Mutating a nanobody against a winged helix-turn-helix regulator

Target, a winged helix-turn-helix transcriptional regulator from Micrococcales (possibly one domain): MLVLLALGERSRRWGELRREVEGISEKMLASTLRTLADDGLVLREAQPTIPPRVDYRLTELGHEVSARLVPLMDLVMDVTEDTSPLASRRP

Starting nanobody: QVQLQESGGGLVQAGGSLRLSCAASGQTFSIEEMGWFRQAPGKEREFVALINLGSGITYYADSVQGRFTISRDNAETTVYLQMNSLKPEDTAVYYCAATVVIGGMSEEDVDYWGQGTQVTVSS

Backbone model:
Amino acid sequence: MLVLLALGERSRRWGELRREVEGISEKMLASTLRTLADDGLVLREAQPTIPPRVDYRLTELGHEVSARLVPLMDLVMDVTEDTSPLASRRP
Amino acid sequence: QVQLQESGGGLVQAGGSLRLSCAASGQTFSIEEMGWFRQAPGKEREFVALINLGSGITYYADSVQGRFTISRDNAETTVYLQMNSLKPEDTAVYYCAATVVIGGMSEEDVDYWGQGTQVTVSS
């Protein structure tokens, strides 16, 4: 996932991420970041500037996922979570 | 997408007041913050004020603190900038700005810009 790779190098400001992750809308990027934060892979940090700004960075789990190449981690997670017919039955 | 339309600019004497409006249209449900920037001739665009549309919390540049007030109309996704005690230094094109994240009102991070409205303060 391009968002995890972009954050693996360093924390990034909202606008940096928007420019780095091409091909998706700002709405979709904001939604993706919220999902990654809810899943514990990304941390949103508010900076005490004027105007305030938000930076995004990987959590320890996020770094582990990013470092192991997302496709390989996805495969391992699918196997350990048992991507069974039950999961696919629930579209 | 989102379109922003400013209004209310014009010519005013020093010490006077103006009220700017910015109406957002389109997919406005995703907007988290709105605010104002300004650009004087030959200068870089600078932050003026912002408001969080959900919480109502506001922030101001030091140069306008105490003189300008940003406010919102939640029903219409519209923000206002009340500018009092205007000085010739306030002369600039004022731009409405909007973002889809909280904390995205740094100039490089703004998602949507208006076309700008001229404010001229004569001495």
């Amino acid at each position: 996932m391009l968002v995890l790779l972009a954050l693996g190098e360093r924390s990034r400001r909202w606008g940096e991420l928007r420019r780095e992750v091409e091909g998706i809308s700002e709405k979709m990027l904001a939604s993706t970041l919220r999902t990654l934060a809810d899943d514990g892979l990304v941390l949103r940090e508010a900076q005490p500037t004027i105007p305030p700004r938000v930076d995004y960075r990987l959590t320890e789990l996020g770094h582990e996922v990013s470092a192991r190449l997302v496709p390989l981690m996805d495969l391992v997670m699918d196997v350990t979570e048992d991507t069974s017919p039950l999961a696919s039955r629930r579209p | 997408q989102v379109q922003l339309q400013e209004s209310g600019g014009g010519l005013v004497q020093a010490g006077g007041s103006l009220r700017l409006s910015c109406a957002a249209s389109g997919q406005t449900f995703s907007i988290e913050e709105m605010g104002w920037f300004r650009q004087a001739p030959g200068k870089e665009r600078e932050f003026v004020a912002l408001i969080n549309l959900g919480s109502g919390i506001t922030y101001y540049a030091d140069s306008v603190q105490g003189r300008f007030t940003i406010s919102r109309d939640n029903a219409e996704t519209t923000v206002y900038l009340q500018m009092n005690s205007l000085k010739p230094e306030d002369t600039a094109v004022y731009y409405c700005a909007a973002t889809v994240v909280i904390g995205g009102m740094s100039e490089e991070d703004v998602d949507y810009w208006g076309q700008g409205t001229q404010v001229t303060v004569s001495s």

The target site includes helical residues Trp14, Gly15, Arg18, Arg19, Glu26, Lys27 and Ala30, loop residues Arg13 and Thr49 to Pro52, and strand residues Arg53, Val54 and Tyr56. All structures and outcomes here are computed estimates, not measurements.

Each trial mutates the parent, the best nanobody so far. Numbering is sequential along each chain, without an antibody scheme.

1. Q: What do p.Leu50Val, p.Asp109Glu and p.Val110Leu do? A: They give a predicted loss. In CDR2, the shorter Val50 no longer reaches target Pro51. In CDR3, Glu109 gives up aspartate's contacts with target Arg13, Trp14 and Gly15, including a salt bridge, and Leu110 loses a backbone hydrogen bond to target Arg18. New packing elsewhere apparently cannot compensate.

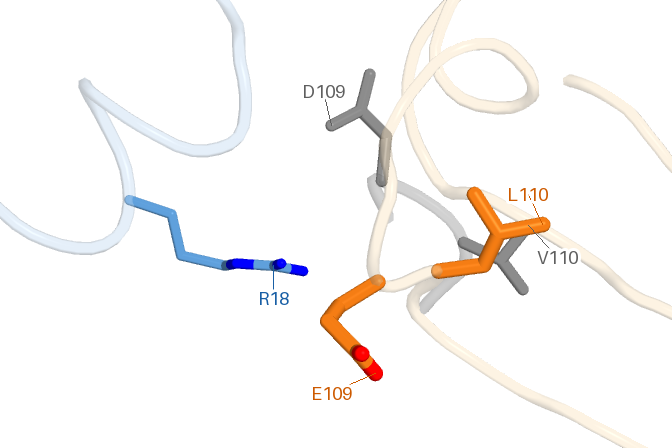
Mutations p.Asp109Glu and p.Val110Leu near target Arg18, with the parent overlaid on the new pose (old side chains gray, new orange, target blue). Only one of the repeated predictions is pictured each time, with dashes for its possible hydrogen bonds; a bond that most other predictions lack is treated as absent in the text.

2. Q: How do p.Phe29Ser, p.Gly104Ala and p.Glu108Asp fare? A: The variant scores about level with the parent, which stays. Ser29 in CDR1 grazes target Lys27, Ala104 rests against target Trp14, and Asp108 adds a salt bridge to target Arg13. These added contacts do not explain the unchanged outcome.

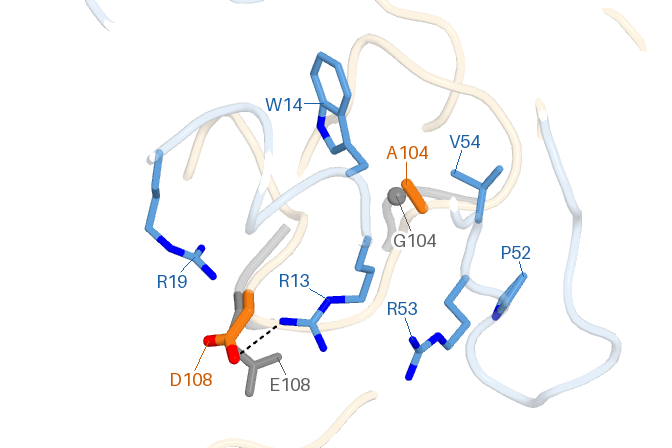
Mutations p.Glu108Asp and p.Gly104Ala with target Arg13, Trp14 and Arg19.

3. Q: What follows from p.Ser30Tyr, p.Ile31Leu and p.Tyr59Thr? A: A predicted gain makes this the new parent. Where serine had no stable contact, Tyr30 in CDR1 lies against target Lys27 and hydrogen-bonds to it. Position 31 stays uninvolved, Thr59 only brushes the target loop that tyrosine packed against, and Leu50 leaves target Pro51. Tyrosine's reach at 30 is the likeliest benefit, though it is not tested alone.

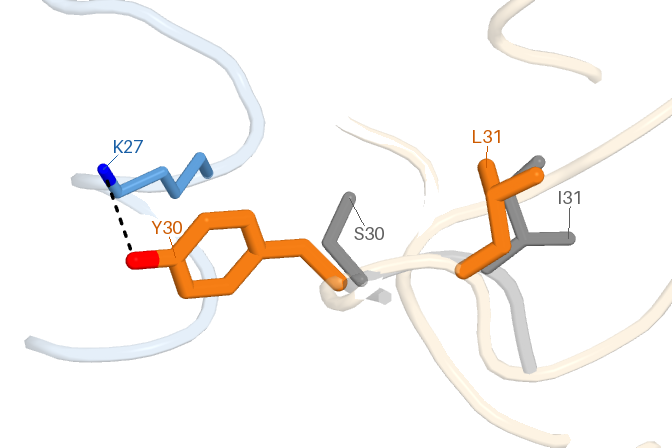
Mutations p.Ser30Tyr and p.Ile31Leu with target Lys27.

4. Q: What about p.Tyr30His, p.Val101Thr and p.Gly103Arg? A: The variant scores far below the parent. It cannot be placed reliably, so only the parent's contacts offer clues. There, Tyr30 meets target Lys27, Val101 covers target Trp14, and Gly103 hydrogen-bonds backbone to backbone with target Val54. Threonine adds polarity to a hydrophobic contact, and arginine may crowd the paired backbones.

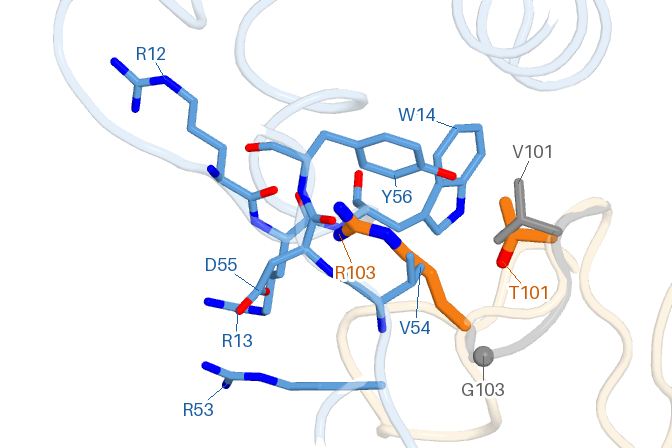
Mutations p.Gly103Arg and p.Val101Thr overlaid on the parent's pose, with target Trp14 and Val54.

5. Q: What does p.Gly104Ala do alone? A: It scores above the parent and is carried forward. Glycine only skimmed target Pro52, whereas alanine's methyl group meets target Trp14, and neighboring Gly103 gains a backbone hydrogen bond to target Arg53. Alanine may fill a small gap and stiffen CDR3. In trial 2, the accompanying mutations or the different parent may have masked this benefit.

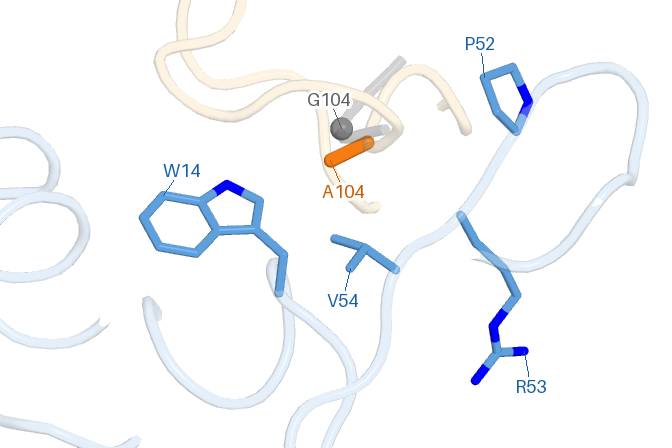
Mutation p.Gly104Ala with target Trp14, Pro52 and Arg53.

6. Q: What comes of p.Phe29Ser, p.Ser106Tyr and p.Glu108Trp? A: The result is a predicted gain, and all three are kept. Ser106 hydrogen-bonded to the backbone of target Pro52. Tyr106 instead nestles against target Arg13, Pro51 and Arg53, hydrogen-bonding to Thr49 and the Pro51 backbone. Aromatic rings suit proline and arginine surfaces, which plausibly outweighs losing the salt bridge between the parent's Glu108 and target Arg13. Position 29 makes no lasting contact either way.

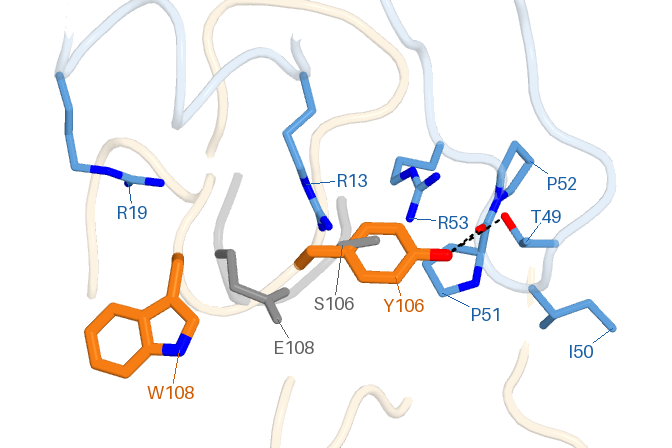
Mutations p.Ser106Tyr and p.Glu108Trp with target Arg13, Arg19, Thr49, Pro51 and Arg53.

7. Q: How do p.Tyr30Asn, p.Leu50Phe and p.Tyr112Leu fare? A: They bring a large predicted loss, with no dependable pose. Leucine cannot reproduce Tyr112's side-chain hydrogen bonding at target Glu26, asparagine offers target Lys27 less surface, and phenylalanine may fit poorly against target Pro51.

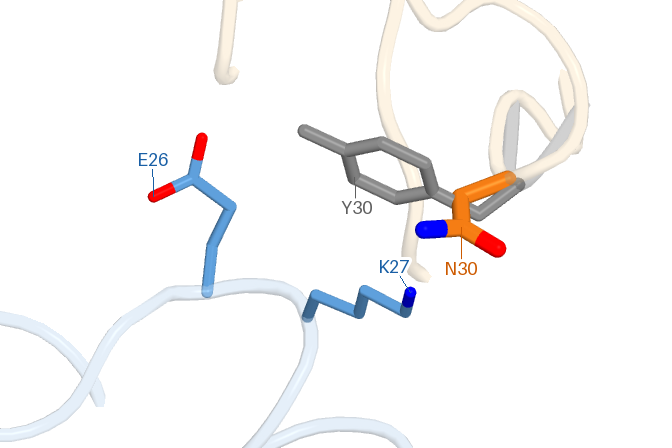
Mutation p.Tyr30Asn overlaid on the parent's pose, with target Glu26 and Lys27.

8. Q: What do p.Tyr30Lys, p.Leu50Met and p.Gly103Asp do? A: This design scores far below the parent, and its placement is uncertain. Lys30 could repel target Lys27, Met50 alters a side chain that met target Pro51, and Asp103 may disturb the backbone pairing with target Val54.

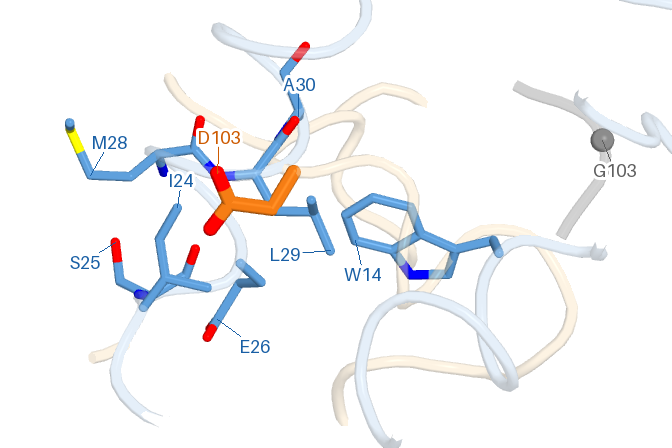
Mutation p.Gly103Asp overlaid on the parent's pose, with target Trp14, Glu26 and Ala30.

9. Q: What happens with p.Leu50Glu, p.Ile102Lys and p.Tyr106Leu? A: A large loss is predicted, and no clear pose emerges. Glu50 would put charge beside nonpolar target Pro51, while Leu106 lacks tyrosine's ring and hydroxyl. Ile102 only grazed target Val54 and Tyr56, so its role is unclear.

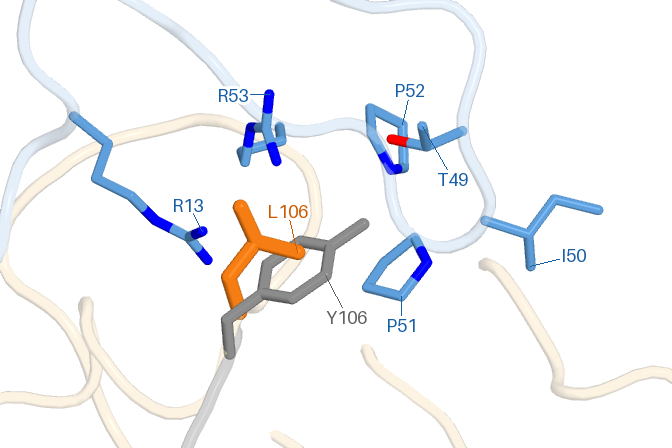
Mutation p.Tyr106Leu overlaid on the parent's pose, with target Arg13, Thr49 and Pro51.

10. Q: What about p.Val100Leu, p.Val101Ile and p.Ile102Pro? A: The variant scores far below the parent, without a trustworthy pose. Both parent valines touch target Trp14, where larger side chains may not fit. Proline could also distort CDR3 just before Gly103.

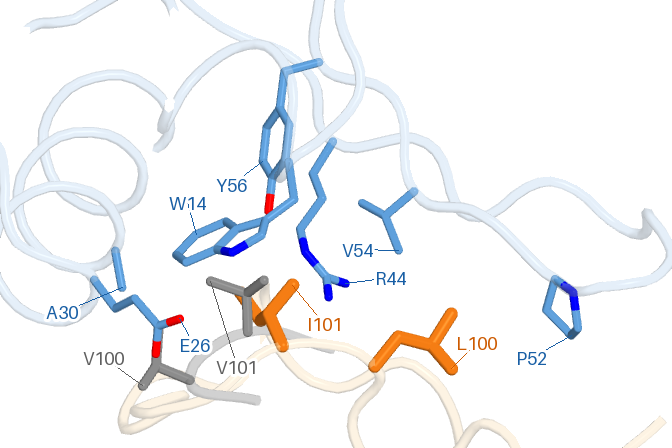
Mutations p.Val101Ile and p.Val100Leu with target Trp14, Glu26 and Ala30.

11. Q: What follows from p.Tyr106Phe, p.Trp108Asp and p.Val110Tyr? A: The predicted loss is large, and the pose unresolved. Phenylalanine lacks the hydroxyl that lets Tyr106 bond to target Thr49. Positions 108 and 110 held target Arg19 and Arg18 through their backbones, so any harm there may come through loop shape.

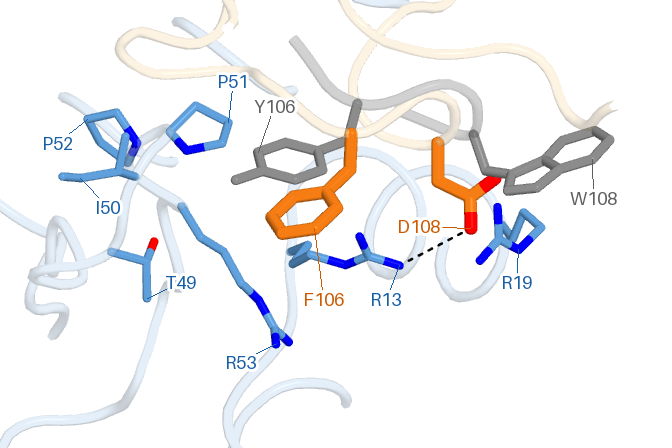
Mutations p.Tyr106Phe and p.Trp108Asp with target Arg13, Arg19 and Thr49.

12. Q: How do p.Gly103Glu, p.Tyr106Trp and p.Asp109Arg fare? A: Together they score far below the parent, with no reliable placement. Arg109 would turn a salt bridge with target Arg13 into likely repulsion. Added bulk at 103 and 106 may also disrupt hydrogen bonds to the target's strand and loop.

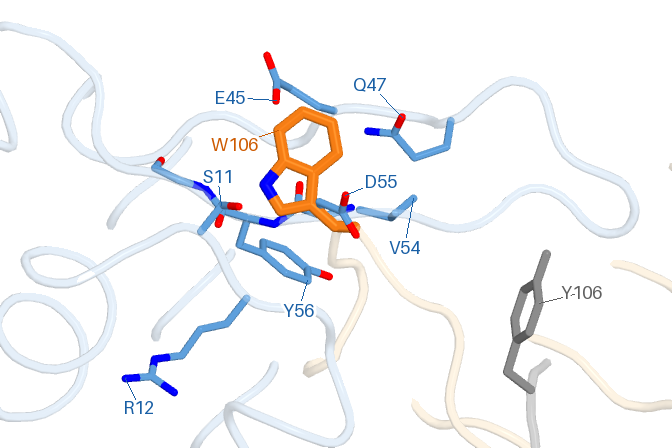
Mutation p.Tyr106Trp overlaid on the parent's pose, with target Arg12, Val54 and Tyr56.

13. Q: What do p.Thr59Gly, p.Val101Leu and p.Gly103Ala do? A: They produce a large predicted loss and leave the pose in doubt. Gly59 removes a side chain that met target Pro51, and Leu101 may crowd target Trp14 and Ala30. Even alanine might be too large at 103, though this trial cannot separate the causes.

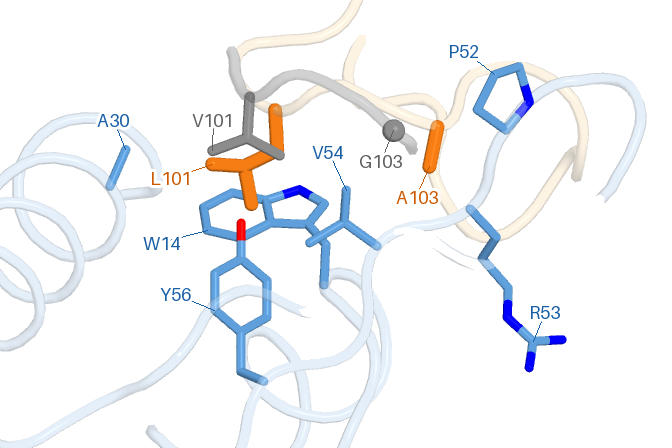
Mutations p.Val101Leu and p.Gly103Ala overlaid on the parent's pose, with target Trp14, Ala30 and Val54.

14. Q: What comes of p.Ala104Tyr, p.Asp109Ser and p.Val110Glu? A: The design scores far below the parent and has no convincing pose. Tyrosine may overfill alanine's space beside target Trp14, and serine cannot form a salt bridge with target Arg13. Glu110 might unsettle the backbone bond to target Arg18.

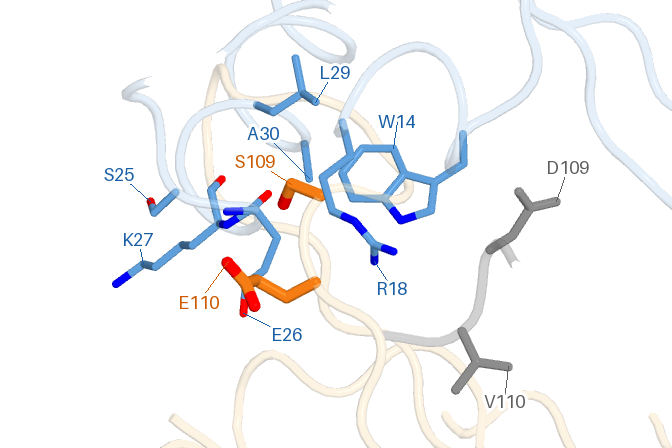
Mutations p.Asp109Ser and p.Val110Glu overlaid on the parent's pose, with target Trp14, Arg18 and Glu26.

15. Q: What happens with p.Tyr30Ile, p.Ala104Ser and p.Tyr106Ser? A: A large predicted loss follows. Ile30 and Ser104 still touch target Lys27 and Trp14, respectively, but Ser106 trades tyrosine's broad contacts for hydrogen bonding to the backbone of target Pro52. Leu50 and Thr59 shift off target Pro51, and Val101 leaves target Ala30. Losing Tyr106 probably matters, although the retained contacts may also be poorer.

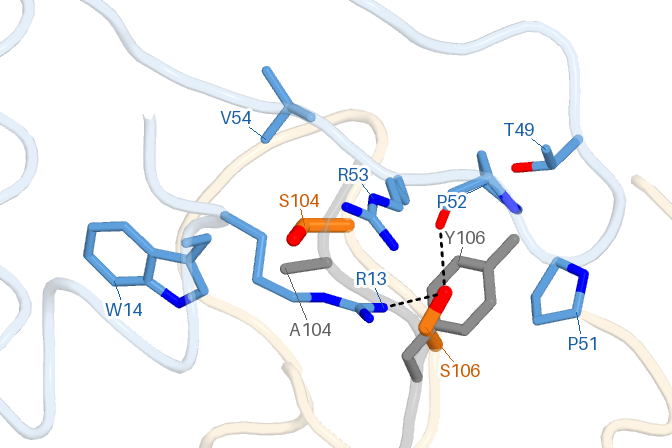
Mutations p.Tyr106Ser and p.Ala104Ser with target Trp14, Pro51 and Pro52.

16. Q: What about p.Leu50Tyr, p.Asp109Tyr and p.Tyr112Phe? A: The variant scores far below the parent, with no credible pose. Tyr109 removes the charge paired with target Arg13, Phe112 lacks a hydroxyl for target Glu26, and Tyr50 may crowd target Pro51.

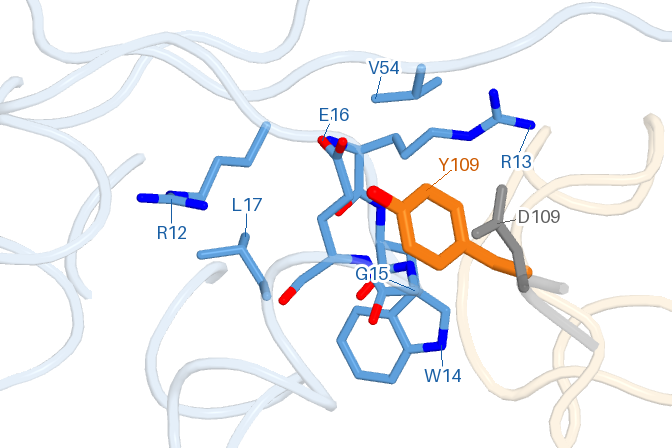
Mutation p.Asp109Tyr overlaid on the parent's pose, with target Arg13, Trp14 and Gly15.

The best design comes from trial 6: QVQLQESGGGLVQAGGSLRLSCAASGQTSYLEEMGWFRQAPGKEREFVALINLGSGITTYADSVQGRFTISRDNAETTVYLQMNSLKPEDTAVYYCAATVVIGAMYEWDVDYWGQGTQVTVSS

It carries p.Phe29Ser, p.Ser30Tyr, p.Ile31Leu, p.Tyr59Thr, p.Gly104Ala, p.Ser106Tyr and p.Glu108Trp. It scores far above the starting nanobody, and its interface is predicted with moderate confidence.

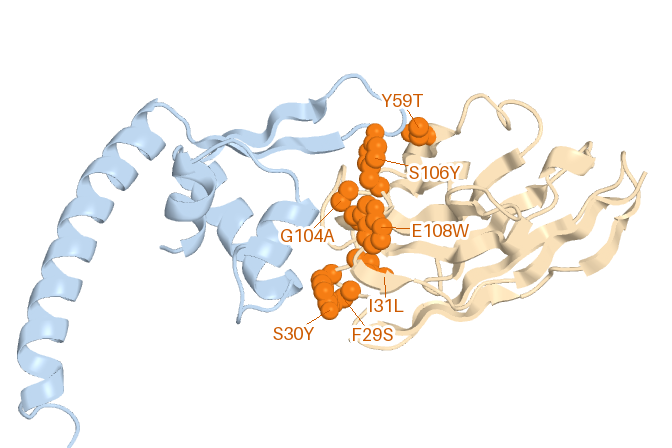
The whole final complex, target pale blue and binder pale orange, with side chains that differ from the start as orange spheres.

The predictions favor an interface carried by CDR3. Compact nonpolar side chains (Val100, Val101 and Ala104) surround target Trp14, while Gly103 pairs with the backbone of target Val54. Tyr106 offers a ring and a hydroxyl to the target's proline-containing loop. Acidic Asp109 and Asp111 complement target Arg13 and Arg18, and Tyr112 hydrogen-bonds to target Glu26. Outside CDR3, aromatic Tyr30 covers target Lys27, while Phe47, Leu50 and Thr59 gather around target Pro51.

The predictions argue against enlarging binder positions 100, 101 or 103, going beyond alanine at 104, or replacing Leu50, Asp109 or the contacting tyrosines. Only Ala104 is tested alone, so the other preferences are inferred from contacts and combined mutations.